The target is DOPA 4,5-dioxygenase from Babjeviella inositovora NRRL Y-12698.

Target sequence: MSAETAHTTFFGNIEAYDVHVYYDNDNPGEKQFALDLHESFKTELADLVAKGDIRLLKFIDHSVGPHPTGMFKVDLRTTEAFVRAVPFFQISHGNLSVLIHPISDQGDLADHTKHALWLGEKQPLLLHVLK

Starting nanobody, numbered sequentially along the chain: EVQLVESGGGLVQPGGSLRLSCAASGFALSGRLVAWFRQAPGKEREFVAESSARGKIQYGASVVGRFTMSRDDSKNTVYLQMNSLRAEDTAVYYCAATGSPKSKYNPGYWGQGTLVTVSS

Co-folded model of the target and the binder:
């Protein structure tokens, strides 16, 4: 089975899911928890990261785009990645807020609002940059 | 005829360098996500590098710091410069591109691959 078939197994026109793990950059304990979580994720899902089913992105220590705080991002490119990664974050996110949203053909605003899932407290996204 | 064709593979000693090319014909690479993958015998395909539609480049952990991806839209070609090669880099290297400019991630075109062998 080819990799391109695996990448097209989400419902409809959804191509991937993004996960954003937020932390308060002015709270060293939260930042350390996020760093530890990032490293734990890399270890636990190393096989999917190596295959390219998961793209684990580096930390961003400031607000970028619609994201109001520091964060790290994970792209889930296949259904296997979603099924493995989402439970990991559900169990492991502690007090951090996590946004899970699709990459759909309906636009970034819809994906970050009506299509969004949140773990923990919903963060105040800067929605004006998504229009 | 729509194709992606990799070239530049070959036999190289450990510590050596190779530059791979992936040339597109029948469609434009400009504005598309393009990625490199590799597959060693008996192993699953591994992500190597990707350039987003906007030109942001990301690397797999096993190659970061040693490999550099670039694109030349005027030649409809992307490149993978591979330095400090190791035996573990031996694989068939594939390039892939999204099938439509509107598709962000879903590959629609794949090359046939070029073999890289790192051996003393």
């Amino acid at each position: 089975m080819s990799a391109e078939t695996a990448h097209t197994t989400f419902f409809g026109n959804i191509e991937a899911y993004d996960v954003h793990v937020y932390y308060d950059n002015d709270n060293p304990g939260e930042k350390q928890f996020a760093l530890d979580l990032h490293e734990s994720f890399k270890t636990e899902l190393a096989d999917l990261v190596a295959k390219g089913d998961i793209r684990l992105l580096k930390f961003i220590d400031h607000s970028v785009g619609p994201h109001p705080t520091g964060m790290f991002k994970v792209d889930l490119r296949t259904t296997e990645a979603f099924v493995r990664a989402v439970p990991f974050f559900q169990i492991s996110h502690g007090n951090l807020s996590v946004l899970i949203h699709p990459i759909s053909d309906q636009g970034d605003l819809a994906d970050h609002t009506k299509h969004a899932l949140w773990l923990g407290e919903k963060q105040p996204l800067l929605l004006h940059v998504l229009k | 005829e729509v194709q992606l064709v990799e070239s530049g593979g070959g036999l190289v000693q450990p510590g050596g360098s190779l530059r791979l090319s992936c040339a597109a014909s029948g469609f434009a690479l400009s504005g598309r996500l393009v990625a490199w993958f590799r597959q060693a015998p008996g192993k699953e395909r591994e992500f190597v590098a990707e350039s987003s539609a906007r030109g942001k480049i990301q690397y797999g952990a096993s190659v970061v710091g040693r490999f550099t991806m670039s694109r030349d839209d005027s030649k409809n070609t992307v490149y993978l410069q591979m330095n400090s090669l190791r035996a573990e880099d031996t694989a068939v290297y594939y390039c892939a591109a999204t099938g439509s400019p509107k598709s962000k991630y879903n590959p629609g075109y794949w090359g046939q691959g070029t073999l890289v062998t790192v051996s003393s």

All structures and binding outcomes described here are computed predictions rather than measurements.

The first mutant changes P to L at position 107, in the binder's CDR3, and it outperforms the starting design in silico. The proline only grazes the target's E4, and the leucine has no lasting contact with the target, so the contacts do not explain the gain. Proline restricts the backbone, and its removal may let the loop settle more comfortably. L107 is carried forward.

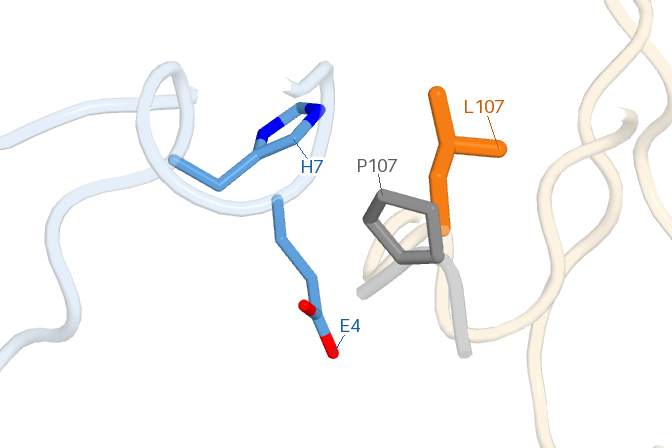
P to L at position 107 near the target's E4 and H7, with the old side chain in gray, the new one in orange and target residues in blue. In every panel, a dashed line is a polar contact in that particular model; some don't hold up in repeat predictions, and the text doesn't count them.

Two CDR3 mutations come next, K to R at position 104 and L to G at position 107, and computed binding goes down sharply. The backbone of K104 forms a hydrogen bond with the target's E15, whereas the mutant cannot be placed on the target with confidence. Arginine keeps the positive charge but has a bulkier tip, and glycine makes a loop more flexible. Either could disturb CDR3, and their effects cannot be separated here. Both are discarded.

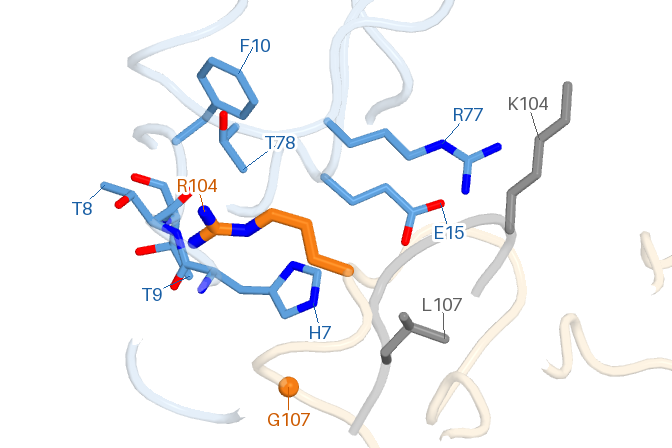
K to R at position 104 and L to G at position 107, overlaid on the earlier pose, with target residues including H7, E15 and R77.

A mutant with S to D at position 103 and Y to F at position 105 is expected to be a much weaker binder. In the best design so far, the binder's S103 hydrogen-bonds to the target's E15, and Y105 rests against the target's A16 and R77. No reliable pose is found after the change. Aspartate would put a negative charge beside a glutamate, while phenylalanine keeps the ring of tyrosine but lacks its hydroxyl. Either might be responsible, and neither is kept.

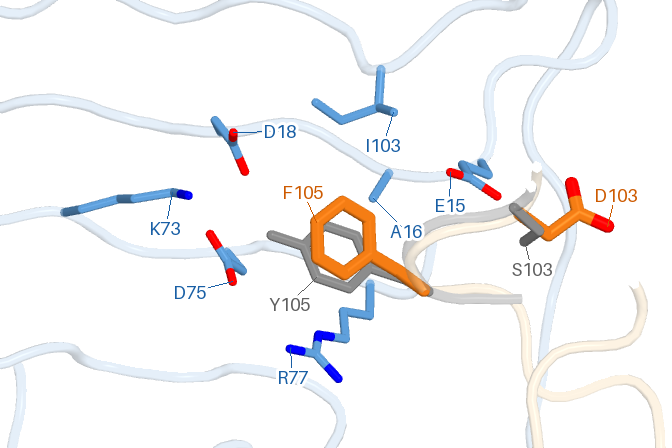
S to D at position 103 and Y to F at position 105, overlaid on the earlier pose, with target residues including E15, A16, D75 and R77.

Pairing Q to K at position 58, in CDR2, with Y to T at position 105 gives a mutant that is far inferior by the score. Q58 lightly brushes the target's R55 and L57, and Y105 lies against A16 and R77, but the mutant's placement is uncertain. Lysine may be repelled by R55, and threonine is probably too short to cover the surface that the tyrosine ring covers. The pair is dropped.

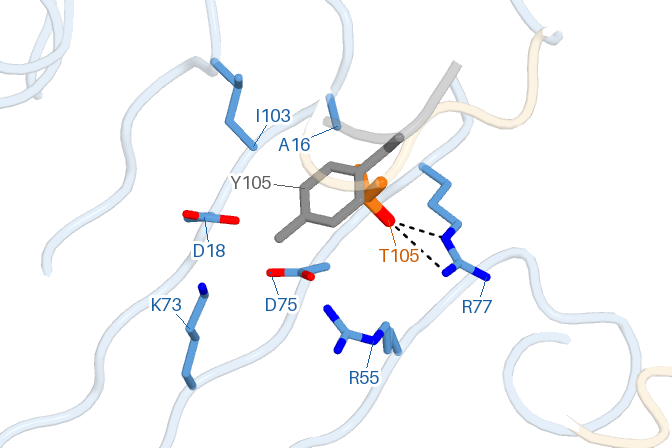
Y to T at position 105, with target residues including A16, R55, D75 and R77.

The combination of Y to L at position 105 and L to I at position 107 is predicted to be very harmful, and it yields no dependable pose. Leucine at 105 is hydrophobic but offers the target's A16 and R77 no flat aromatic face. At 107, where leucine makes no steady target contact, isoleucine adds a branch close to the backbone that could alter the loop. The mutant does not show which matters more, and it is set aside.

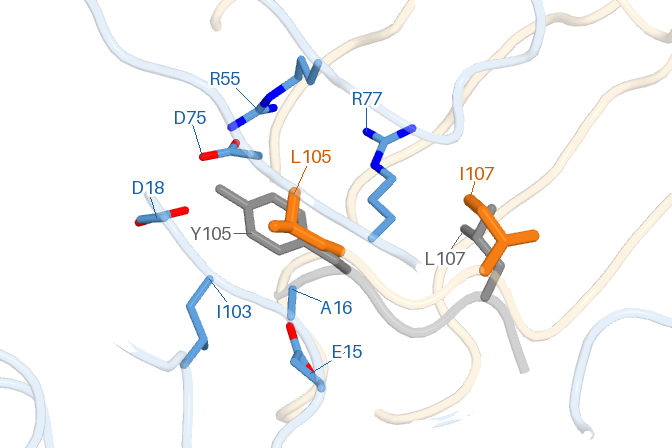
Y to L at position 105 and L to I at position 107, with target residues including E15, A16 and R77.

On its own, L to F at position 107 underperforms by a wide margin in silico. The leucine has no stable target contact to lose, yet with phenylalanine the complex is no longer modelled convincingly. Contacts leave this unexplained, although a large, rigid ring might interfere with the way CDR3 folds against the nanobody. A residue can evidently matter to the prediction without holding the target itself. L107 stays.

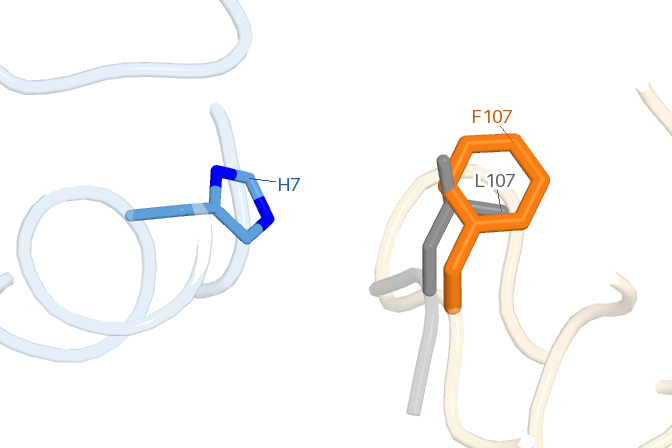
L to F at position 107, shown with the target's H7.

With E to Y at position 50, in CDR2, computed binding goes down steeply. The binder's E50 forms salt bridges with two target arginines, R55 and R77, and the tyrosine mutant has no trustworthy pose. Tyrosine is larger and uncharged, so it cannot balance these neighboring positive charges. Since this is the only mutation, the loss of the salt bridges is a reasonable explanation, and glutamate is retained.

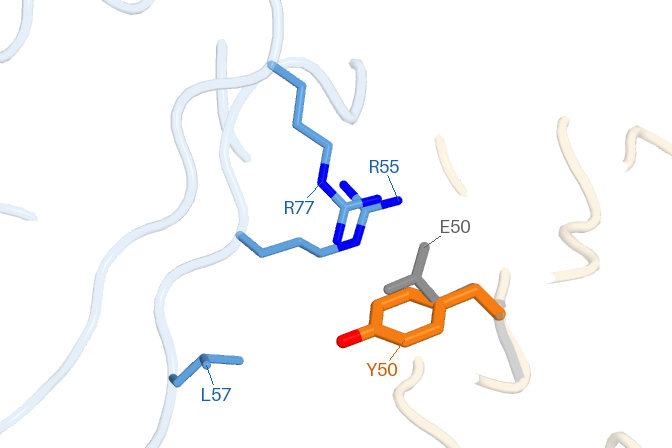
E to Y at position 50, overlaid on the earlier pose, with the target's R55, L57 and R77.

Changing N to V at position 106, in CDR3, is predicted to be strongly harmful. The asparagine sits against the target's E15, while the valine mutant finds no well-defined position on the target. Valine offers no side-chain hydrogen bonds beside this acidic residue, and its branching limits the shapes the backbone can adopt. Either property could account for the result, and the mutation is rejected.

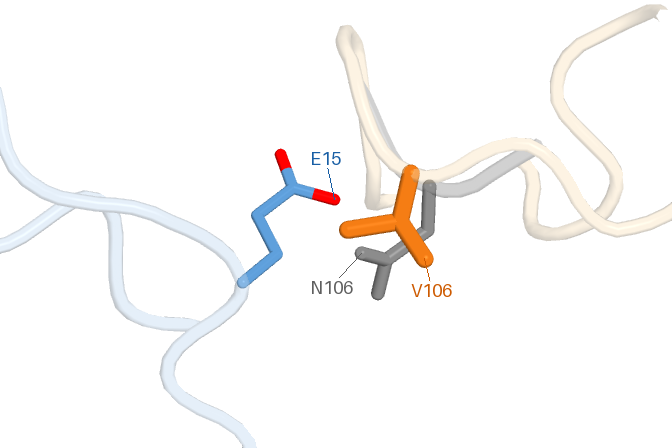
N to V at position 106, overlaid on the earlier pose, with the target's E15.

The mutant carrying K to Y at position 104 and Y to H at position 105 is expected to be a far weaker binder. These CDR3 residues provide a backbone hydrogen bond to the target's E15 and packing against A16 and R77, respectively, and no credible pose remains once both are replaced. Tyrosine at 104 removes a positive charge near E15, and histidine at 105 has a smaller, more polar ring with less reach. The loss cannot be assigned to one of them, and neither is adopted.

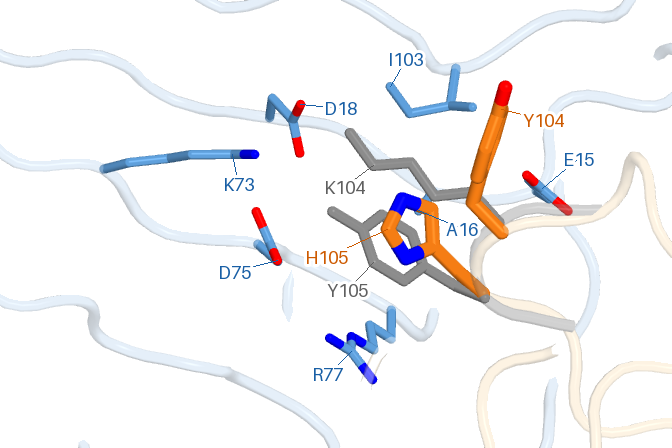
K to Y at position 104 and Y to H at position 105, overlaid on the earlier pose, with target residues including E15, A16 and R77.

Together, S to F at position 103 and N to R at position 106 are predicted to be helpful. At the binder's position 103, a hydrogen bond to the target's E15 gives way to a phenylalanine ring lying against that residue. R106 keeps the packing on E15 that asparagine had and adds a hydrogen bond to the backbone of the target's I14. The ring may cover the nonpolar stem of the glutamate, while the long, positive arginine suits an acidic neighbor and can reach backbone atoms. Neither mutation is tested alone, so the credit belongs to the pair, and this mutant becomes the best design so far.

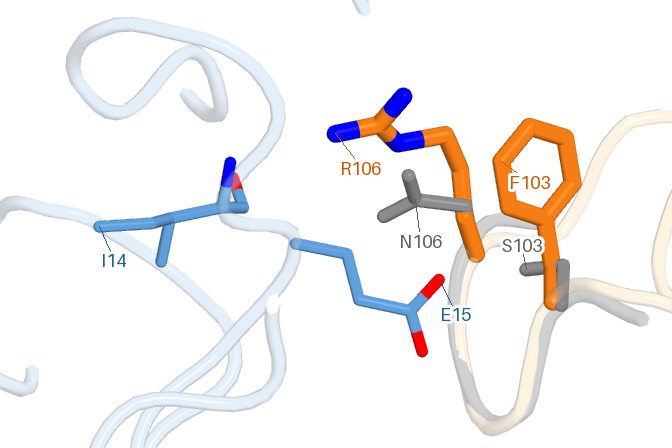
S to F at position 103 and N to R at position 106, with the target's I14 and E15.

In CDR1, S to R at position 30 is predicted to be harmless, with computed binding essentially unchanged. Neither serine nor arginine makes a persistent contact with the target, which probably explains why the added bulk and charge matter so little. The best design so far keeps S30.

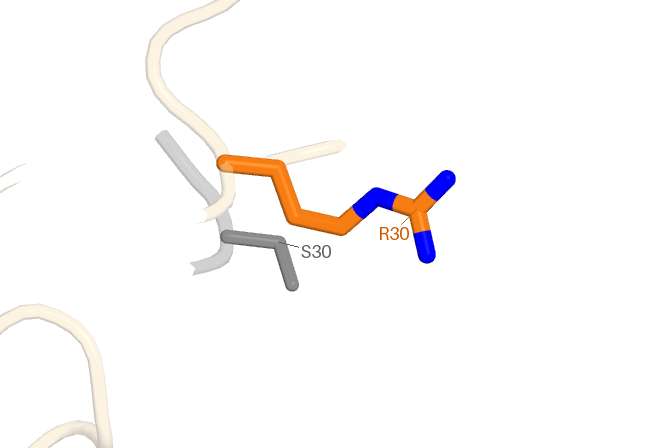
S to R at position 30, with no target residue near enough to be drawn.

The single mutation Y to G at position 105 is markedly inferior by the score. In the best design so far, Y105 hydrogen-bonds to the target's E15 through its backbone, packs against A16, D75 and R77, and makes further hydrogen bonds to D18, K73 and D75. With glycine, the model cannot settle on a pose. Removing the side chain eliminates both the ring and the hydroxyl and may also loosen the loop. This mutant isolates position 105 and supports the view that tyrosine anchors the interface, so Y105 remains.

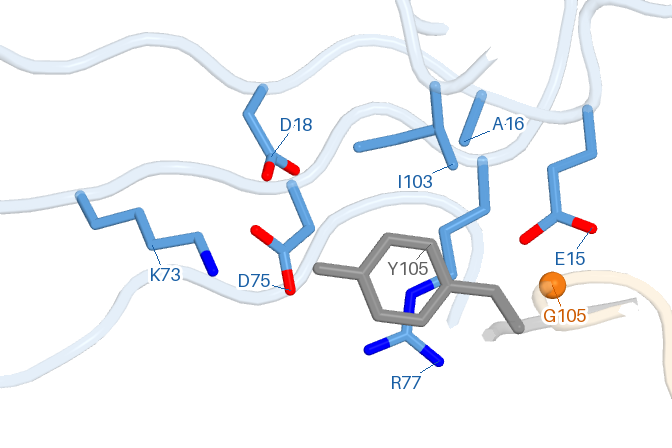
Y to G at position 105, overlaid on the earlier pose, with target residues including A16, D18, K73, D75 and R77.

Computed binding goes up with two CDR2 mutations, S to D at position 52 and Q to F at position 58. The binder's residue 52 has no steady target contact before or after. Q58 lies against the target's L57, and F58 extends this contact to R55 as well. An aromatic ring suits both a leucine and the long, flat-ended side chain of arginine, so the added packing is a plausible source of the gain, although an indirect contribution from D52 cannot be excluded. Both mutations are carried forward.

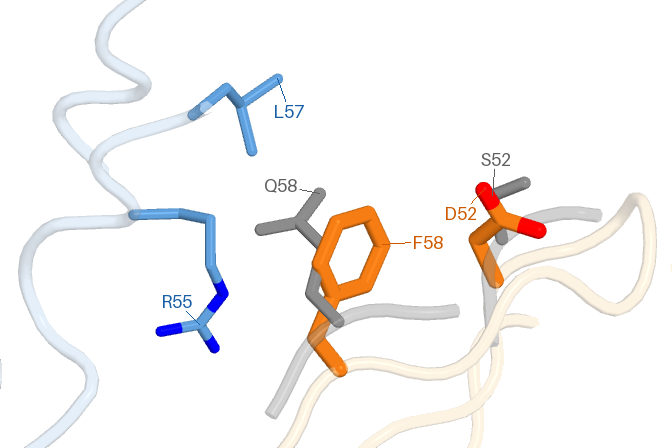
S to D at position 52 and Q to F at position 58, with the target's R55 and L57.

A mutant with E to L at position 50 underperforms severely in silico. The glutamate's salt bridges to the target's R55 and R77 cannot be made by leucine, and the binding pose becomes unreliable. Leucine is much closer to glutamate in size than tyrosine is, so the two losses at this position point to missing charge more than to excess bulk. E50 is kept.

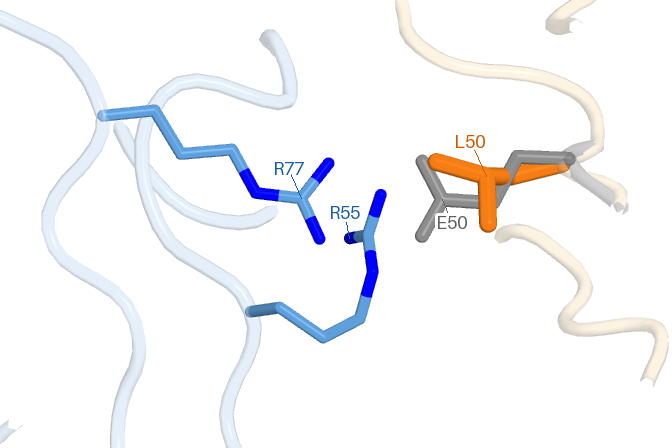
E to L at position 50, overlaid on the earlier pose, with the target's R55 and R77.

With K to V at position 104 and Y to L at position 105, the nanobody is expected to be a much weaker binder. Both positions keep their backbone hydrogen bonds to the target's E15, and valine removes a positive charge that lies close to the target's K73. L105 still touches D75, but it loses the hydrogen bond to that residue and the packing against A16 and R77. The framework residue W110 gains a contact with the target's M1. Neither this nor the relief of like charges appears to make up for losing the tyrosine, though valine may also contribute to the decline. The mutant is discarded.

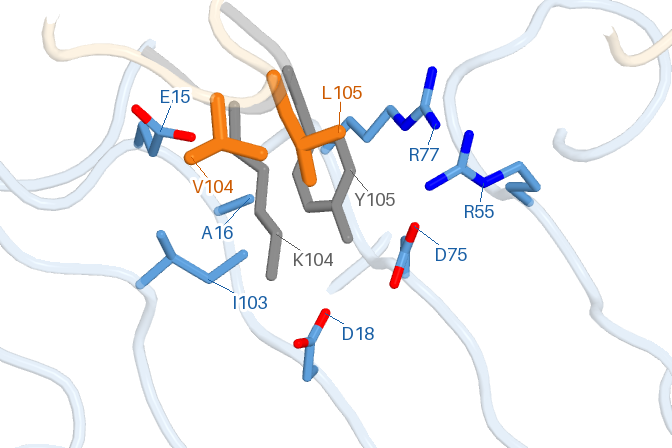
K to V at position 104 and Y to L at position 105, with target residues including E15, A16, D75 and R77.

The best design overall carries five mutations: S to D at position 52, Q to F at position 58, S to F at position 103, N to R at position 106 and P to L at position 107. It is far superior to the starting design by the score, and its interface is predicted with confidence.

Final sequence: EVQLVESGGGLVQPGGSLRLSCAASGFALSGRLVAWFRQAPGKEREFVAESDARGKIFYGASVVGRFTMSRDDSKNTVYLQMNSLRAEDTAVYYCAATGSPKFKYRLGYWGQGTLVTVSS

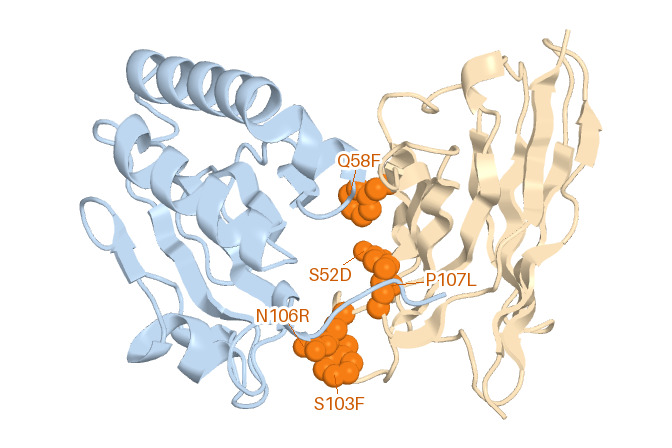
The whole final complex, with the target in pale blue, the binder in pale orange and the side chains that differ from the start as orange spheres.

For this target, the predictions favor a binder with tyrosine at position 105, packed against the target's A16, D75 and R77 and hydrogen-bonded to D75, and with an acidic side chain at position 50 to pair with R55 and R77. They also favor a CDR3 that holds the target's E15 through backbone hydrogen bonds from positions 104 to 106, with phenylalanine at 103 and arginine at 106 lying against it. An aromatic ring at position 58, tested only alongside D52, suits the target's R55 and L57. The framework supplies contacts that no mutant probes: E44 forms a salt bridge with the target's K51, and F47 makes a backbone hydrogen bond to the target's A50 while packing against G52 and R55.

The predictions argue against uncharged residues at position 50, valine at 106 and phenylalanine at 107, where leucine is preferred despite having no steady target contact. Every mutant that replaces Y105 or K104 fares much worse, although only the glycine mutation at 105 is tested alone, so both residues are best left in place.